A minibinder against an Rrf2 family nitric oxide-sensitive repressor

Let's begin with the surface that the binder covers. It runs from a pair of helices across to short strands and a glycine-rich loop, and it mixes hydrophobic side chains with charged ones, most of them positive. It belongs to our target, a nitric oxide-sensitive transcriptional repressor of the Rrf2 family from Pseudomonadota.

Here is the target: MKLNQFTDIGIRALIYLAQSSTEPPFTIEKMAKDLQVSRNHLVKVIHFMAKQQWLTTSRGKGGGVKLTHPLAHYSIGHLIKTLQTHNAVSAHLVNCDAPECVLRASCGLPYLLDQALSQFYQFLNQYTLQDILRRPMASPTISAHQLIDILAIS

And here is the starting binder, 68 residues long: DNEDDERFIEDFLFYAIKKLKDSDKFDDYVDNFFDFAREKKKEKGVKSFTDEDKEEFFKIFKKKFLGQ

The two are predicted to dock like this:
Amino acid sequence: MKLNQFTDIGIRALIYLAQSSTEPPFTIEKMAKDLQVSRNHLVKVIHFMAKQQWLTTSRGKGGGVKLTHPLAHYSIGHLIKTLQTHNAVSAHLVNCDAPECVLRASCGLPYLLDQALSQFYQFLNQYTLQDILRRPMASPTISAHQLIDILAIS
Amino acid sequence: DNEDDERFIEDFLFYAIKKLKDSDKFDDYVDNFFDFAREKKKEKGVKSFTDEDKEEFFKIFKKKFLGQ
């Protein structure tokens, strides 16, 4: 299972805004360039996140995008769940409605997968943006900070 | 100059973000907006939007997406 593109862009944008020690607020153009995502896709994600009151936007000279709340406000599980389920098609691990699943009447698998997904979000809700940005967690490869730095540099 | 155009684009996008809450309509607007802006510059062979171009962007947005 992978996070959908909408969630991936949203999480990267939030980490970008949280990690920046430089001059927020940021223009959408600068964010799109640094994150290497299309401005078209990023604007749609920013629109959604602003509706959630996660971001504050301002116009004019010196305007742009910034986080609305302190880092500890942003629970990782809630962020990912909200982004991942921004439309109904992405709410479940399996799509039994198109085409109609021949196993629906006798299959407990969708229920078990929904429970597993709930545990996934519950585990992530023990962490905030503050937790993942303070220092690397014990990781075999790279931290979230190292990944963001790589993307921002290139 | 391109800096003035990018400033206008950013300001207009932030205006739309605050005015158009419906996600399906907003996504539709964004898809059309960038194509329209690209076509307008291509037609004129110019590097900058005129005041008339900018006013046209607002008029189309308000009519199509805000019902004005």

The binder meets this surface with its first two helices and the loop between them. Every structure and every effect on binding that we discuss is predicted by computation, with nothing measured at the bench. Each step edits the parent, meaning the best design so far, and is compared with it.

Step 1. We make D11E in helix 1 and D31E in helix 2, and the pair is expected to reduce affinity. Both edits lengthen an acidic side chain. Glu11 keeps the hydrogen bond to the target's Gly60 backbone and adds packing and a salt bridge with its Arg59, while Glu31 still bonds to target Asn40 and Lys44. Elsewhere, despite some new contacts, the binder loses hydrogen bonds to target Thr57 and Lys51, which may outweigh the gains. We keep the parent.

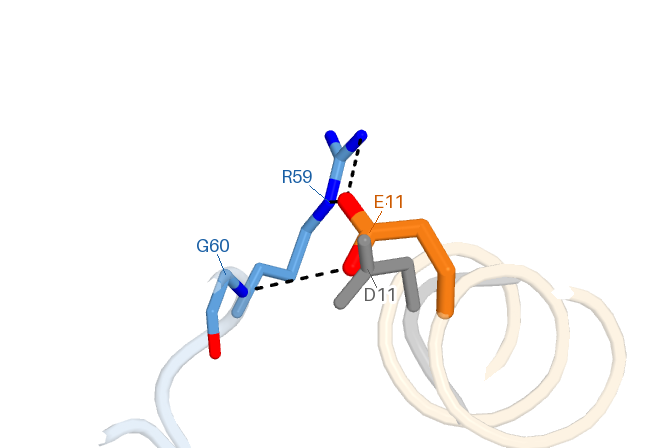
D11E beside target Arg59 and Gly60, with the old side chain in gray, the new one in orange and the target's residues in blue. Here and below, any dashes link polar atoms that lie close in one sampled model; only those that persist from model to model count as bonds in the text.

Step 2. D27W and D31T, both in helix 2, are expected to reduce affinity sharply. Trp27 rests against target Lys44 as the aspartate does, but Thr31 gives up the salt bridge to that lysine and the hydrogen bond to target Asn40. The bridge from binder Glu10 to target Arg39 goes too. Removing negative charge beside a lysine is a plausible cause, though we cannot separate the edits. Neither is kept.

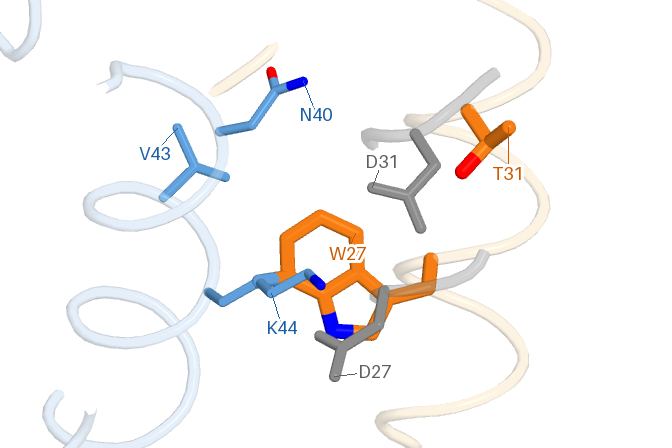
D27W and D31T with target Asn40, Val43 and Lys44.

Step 3. For E6Q with F14N, both in helix 1, we expect a large reduction in affinity. Gln6 removes a negative charge near target Glu29, but trades a salt bridge with target Arg39 for a hydrogen bond. In the parent, Phe14 nestles among the target's Ile28, Thr57, Arg59, Gly64 and Val65. The small, polar asparagine reaches only Thr57 and Ser58 there, and binder Leu13 also loses touch with target Ile28. The parent stays.

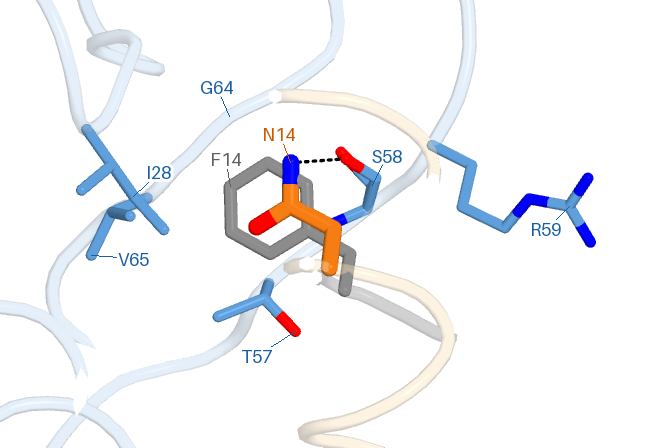
F14N among target Ile28, Thr57, Ser58, Arg59, Gly64 and Val65.

Step 4. Now F14N comes with F34Q in helix 2, and this pair is expected to reduce affinity greatly. Asn14 again gives up most of the ring's packing. Binder Phe34 lies against target Arg39 and Asn40, whereas glutamine finds no lasting contact. Binder Glu10 also loses its salt bridge to target Arg39. The loss of broad aromatic surfaces probably hurts, and we discard both edits.

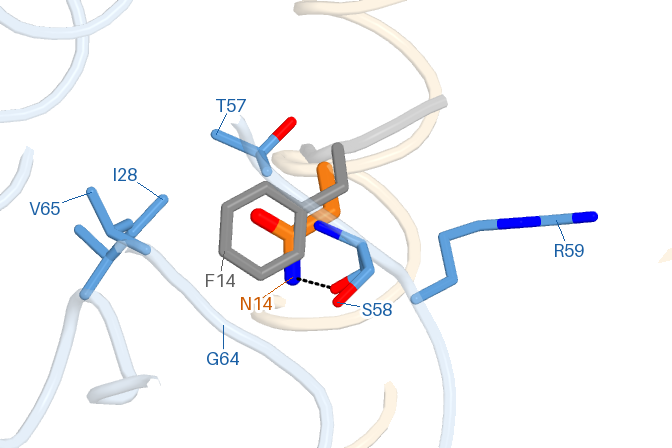
F14N in step 4, with target Ile28, Thr57 to Arg59, Gly64 and Val65.

Step 5. E6R and E10M, a turn apart in helix 1, are expected to reduce affinity by a wide margin. In the parent, both glutamates form salt bridges with target Arg39, and Glu10 also hydrogen-bonds to the backbone of target Ile28 and Glu29. The variant cannot be placed reliably on the target, so we have no new contacts to read. Losing both acids and bringing a positive charge near that arginine may be the trouble. We stay with the parent.

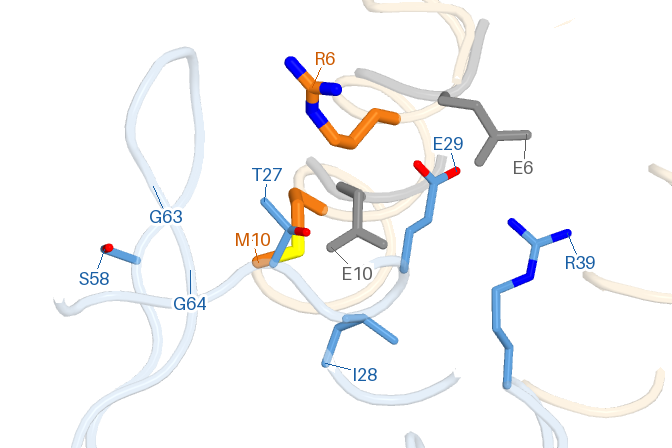
E6R and E10M with target residues including Thr27, Ile28, Glu29 and Arg39.

Step 6. Here we make F14N alone, and it is expected to reduce affinity severely. Asn14 hydrogen-bonds to the backbone of target Ser58, but leaves the target's Ile28, Arg59, Gly64 and Val65 behind. A new hydrogen bond apparently cannot replace a ring covering this largely hydrophobic patch. This edit could suffice to explain steps 3 and 4, so those say little about E6Q or F34Q individually. Phe14 stays.

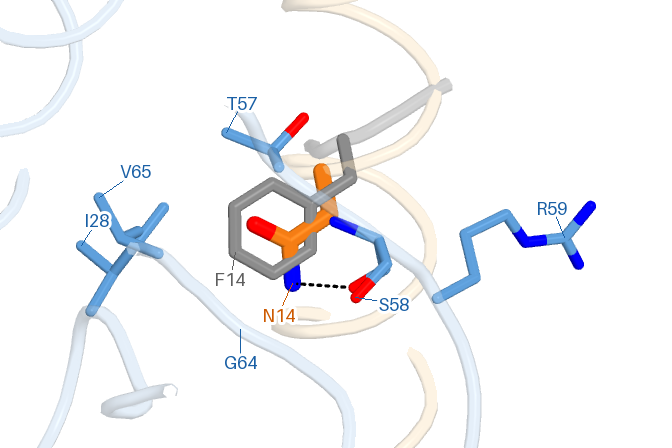
F14N as a single edit, with target Ile28, Thr57 to Arg59, Gly64 and Val65.

Step 7. K18H, near the end of helix 1, is expected to leave affinity about the same. The lysine hydrogen-bonds to the backbone of target Thr57, and histidine has no regular partner. Other contacts shuffle: binder Ile9 and Leu13 now touch target Arg39, for example, while binder Glu10 loses its bridge to it. Either these changes balance or the lysine's bond is worth little. The parent is retained.

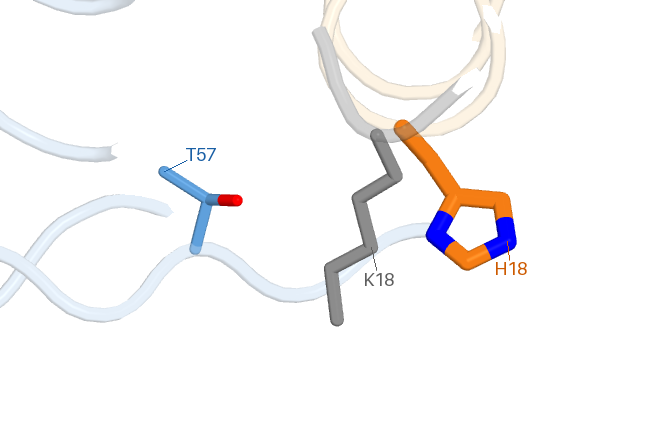
K18H next to target Thr57.

Step 8. With K21S, in the loop after helix 1, expected affinity is essentially unchanged. This position hydrogen-bonds to target Lys51 through its own backbone, and serine does so just as lysine does. That probably explains why swapping the side chain matters so little. We do not carry the edit forward.

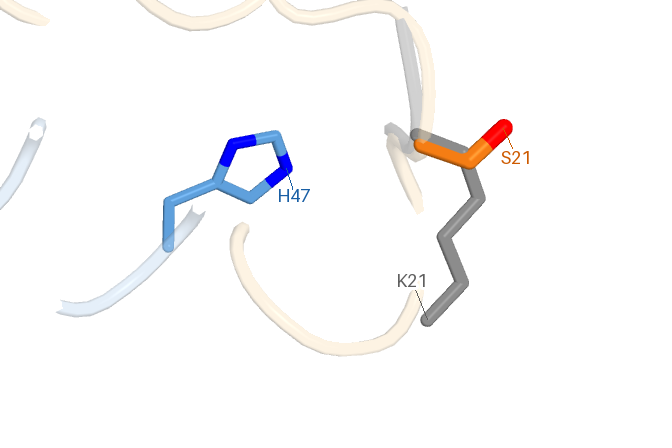
K21S with target His47.

Step 9. F26R, in the binder's helix 2, is expected to reduce affinity drastically. The parent's phenylalanine sits against target Val43 and His47, and with arginine there is no trustworthy model of the complex. A charged group is costly to bury, so it likely makes a poor substitute for a ring facing a valine. We keep the parent.

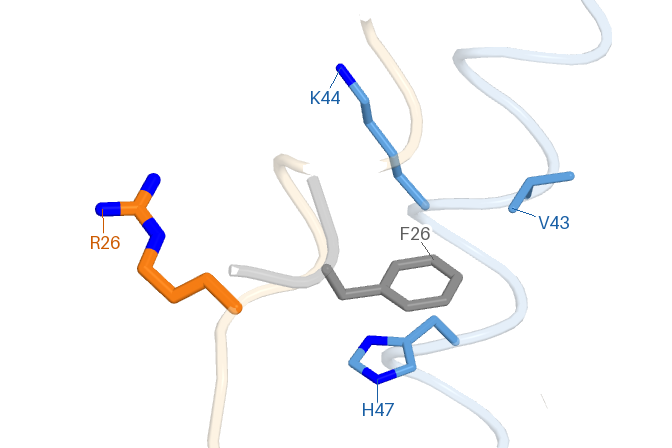
F26R laid onto the parent's pose, with target Val43, Lys44 and His47.

Step 10. At the same position we try F26Y, and the expectation is a steep reduction in affinity. Tyrosine adds only a hydroxyl to the ring that meets target Val43 and His47, yet the binder's placement becomes uncertain. Perhaps that hydroxyl lacks room or a hydrogen-bond partner, though we have no reliable contacts to check. Being aromatic does not appear to be enough, and the phenylalanine remains.

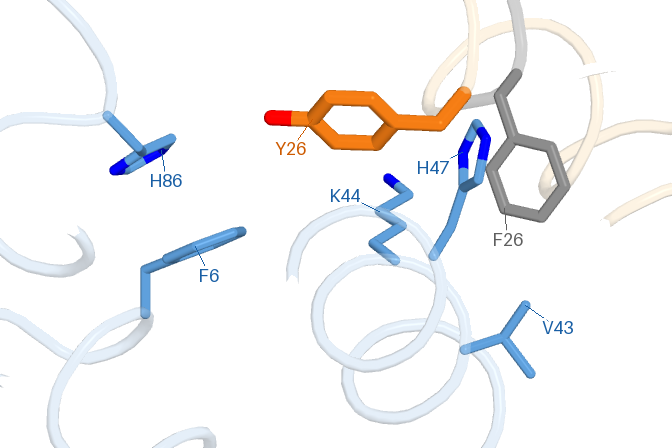
F26Y with target Phe6, Val43, Lys44, His47 and His86.

Step 11. K18R is expected to make no appreciable difference to affinity. Arginine keeps the positive charge but, like histidine, drops the hydrogen bond to target Thr57 and settles on nothing else. This time the other contacts hold still, which strengthens the inference that the bond contributes little. The parent stands.

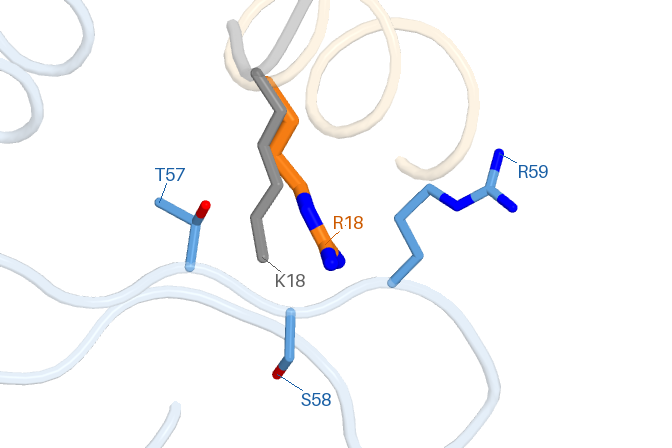
K18R beside target Thr57, Ser58 and Arg59.

Step 12. The loop edit L20R is expected to reduce affinity. Leu20 hydrogen-bonds through its backbone to target His47, while arginine only grazes the target's His47, Ala50 and Lys51. The neighboring bond from binder Lys21 to target Lys51 is lost as well. Leucine may help hold the loop in shape, so a side chain can matter even where the backbone makes the contact. We set this edit aside.

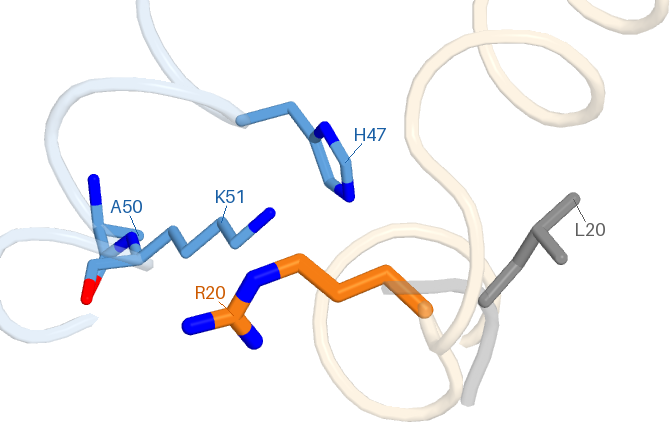
L20R with target His47, Ala50 and Lys51.

Step 13. D28N, in helix 2, is expected to enhance affinity. Neither aspartate nor asparagine makes a persistent contact with the target, so the contacts do not explain this result. Removing a charge from an acidic stretch might steady the helix, but that is conjecture. The design with Asn28 becomes the parent.

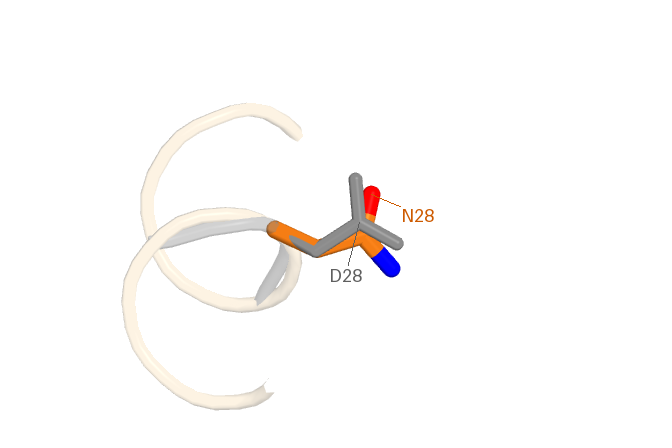
D28N, with no target residue near enough to be drawn.

Step 14. Together, F26E and D31T are expected to reduce affinity heavily. The parent uses these helix 2 positions to cover target Val43 and His47 and to bond with target Asn40 and Lys44. The variant has no dependable placement. A charge in place of the ring and the loss of the acid at binder position 31 could each contribute. Neither edit goes forward.

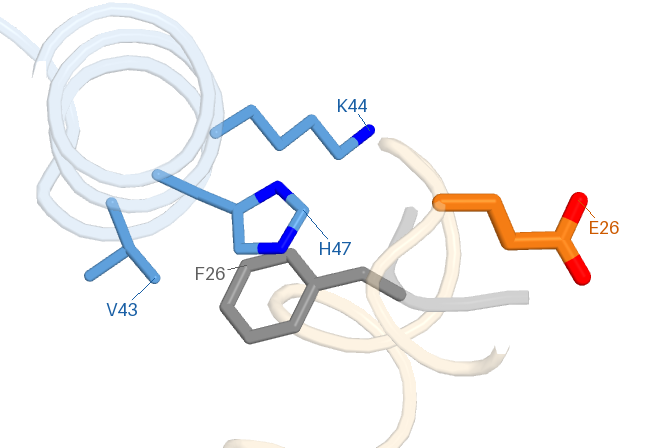
F26E laid onto the parent's pose, with target Val43, Lys44 and His47.

Step 15. We combine E6Q with F26M, and expect much reduced affinity. Methionine still touches target His47, but both it and binder Phe34 are out of contact with target Val43. Meanwhile, binder positions 6 and 10 lose their salt bridges to target Arg39. A flexible chain may fill the ring's space poorly, although we cannot assign the result to either edit. The parent is unchanged.

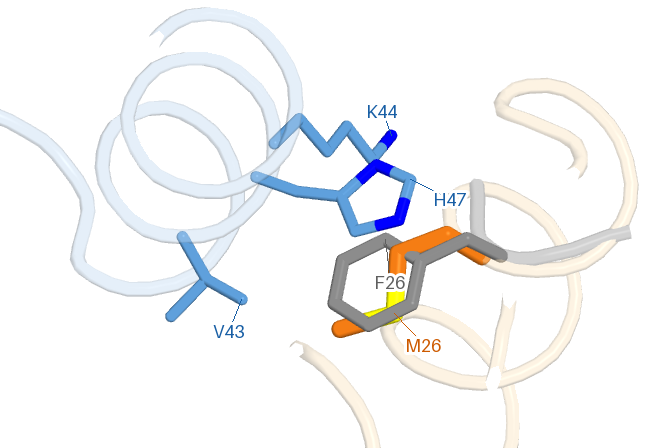
F26M with target Val43, Lys44 and His47.

Step 16. E10T in helix 1 and D51E in helix 3 are expected to enhance affinity. Thr10 keeps the packing against target Thr27 and Ile28 and the hydrogen bond to the latter's backbone. It gives up the backbone bond to target Glu29, but no longer puts a negative charge beside that acid. Salt bridges from binder positions 6 and 10 to target Arg39 disappear, as does binder Leu13's contact with target Ile28. In return, binder Arg7 bonds to the backbone of target Phe26, binder Ile17 reaches target Ile46, and the backbone of binder Val30 bonds to target Asn40. Eased repulsion and a better fit may explain the gain, but Glu51, though it has no regular target contact, could contribute. Both edits enter the parent.

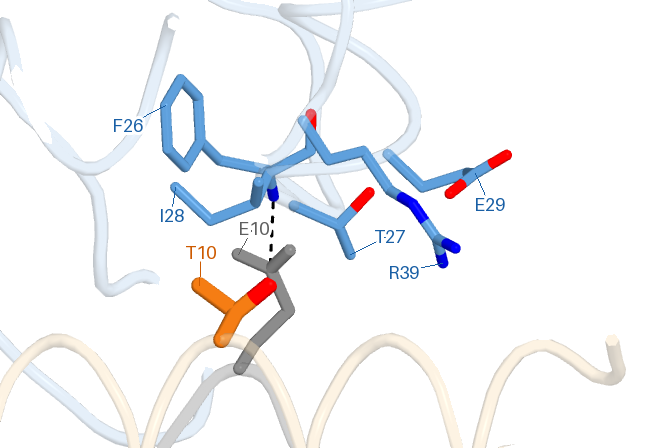
E10T with target Phe26, Thr27, Ile28, Glu29 and Arg39.

Step 17. D22G, in the loop, is expected to reduce affinity strongly. Aspartate merely brushes target His47, and glycine brushes that residue and target Lys51, so the contacts offer little explanation. Glycine's flexibility may loosen the turn into helix 2. We keep Asp22.

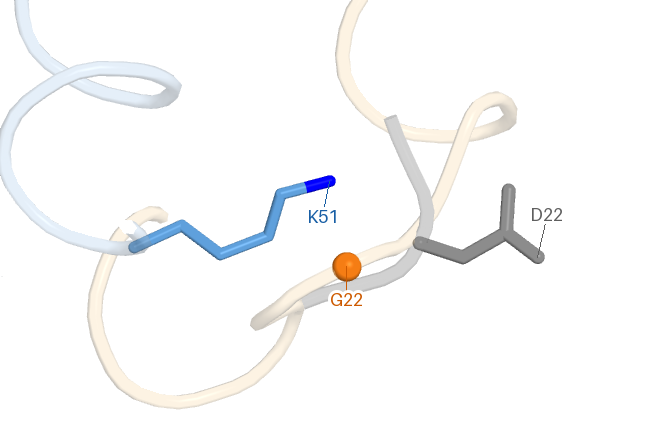
D22G near target Lys51.

So the best design overall comes from step 16. It carries E10T, D28N and D51E, and is predicted to bind more tightly than the starting binder.

Here is its sequence: DNEDDERFITDFLFYAIKKLKDSDKFDNYVDNFFDFAREKKKEKGVKSFTEEDKEEFFKIFKKKFLGQ

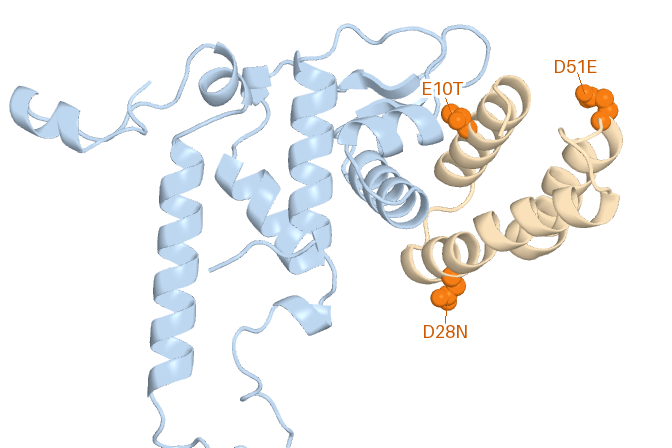
The whole final complex, with the target in pale blue, the binder in pale orange and the side chains changed by E10T, D28N and D51E as orange spheres.

What does this target want from a binder? Above all, the predictions favor phenylalanine at binder position 14, on the patch around target Ile28 and Val65, and at binder position 26, against target Val43 and His47. They disfavor asparagine at the first, and arginine or even tyrosine at the second. On the weaker evidence of paired edits, they favor binder Asp31 facing target Asn40 and Lys44, and a small, neutral threonine at binder position 10, near target Glu29. Binder Ile17, Val30 and Phe34 supply further hydrophobic packing, though none is tested alone.

Around that center, the predictions prefer asparagine to aspartate at binder position 28, and tolerate the substitutions tried at 18 and 21. They favor keeping the binder's Leu20 and Asp22, avoiding arginine at the former and glycine at the latter, perhaps because the loop's shape sets how both helices meet the target.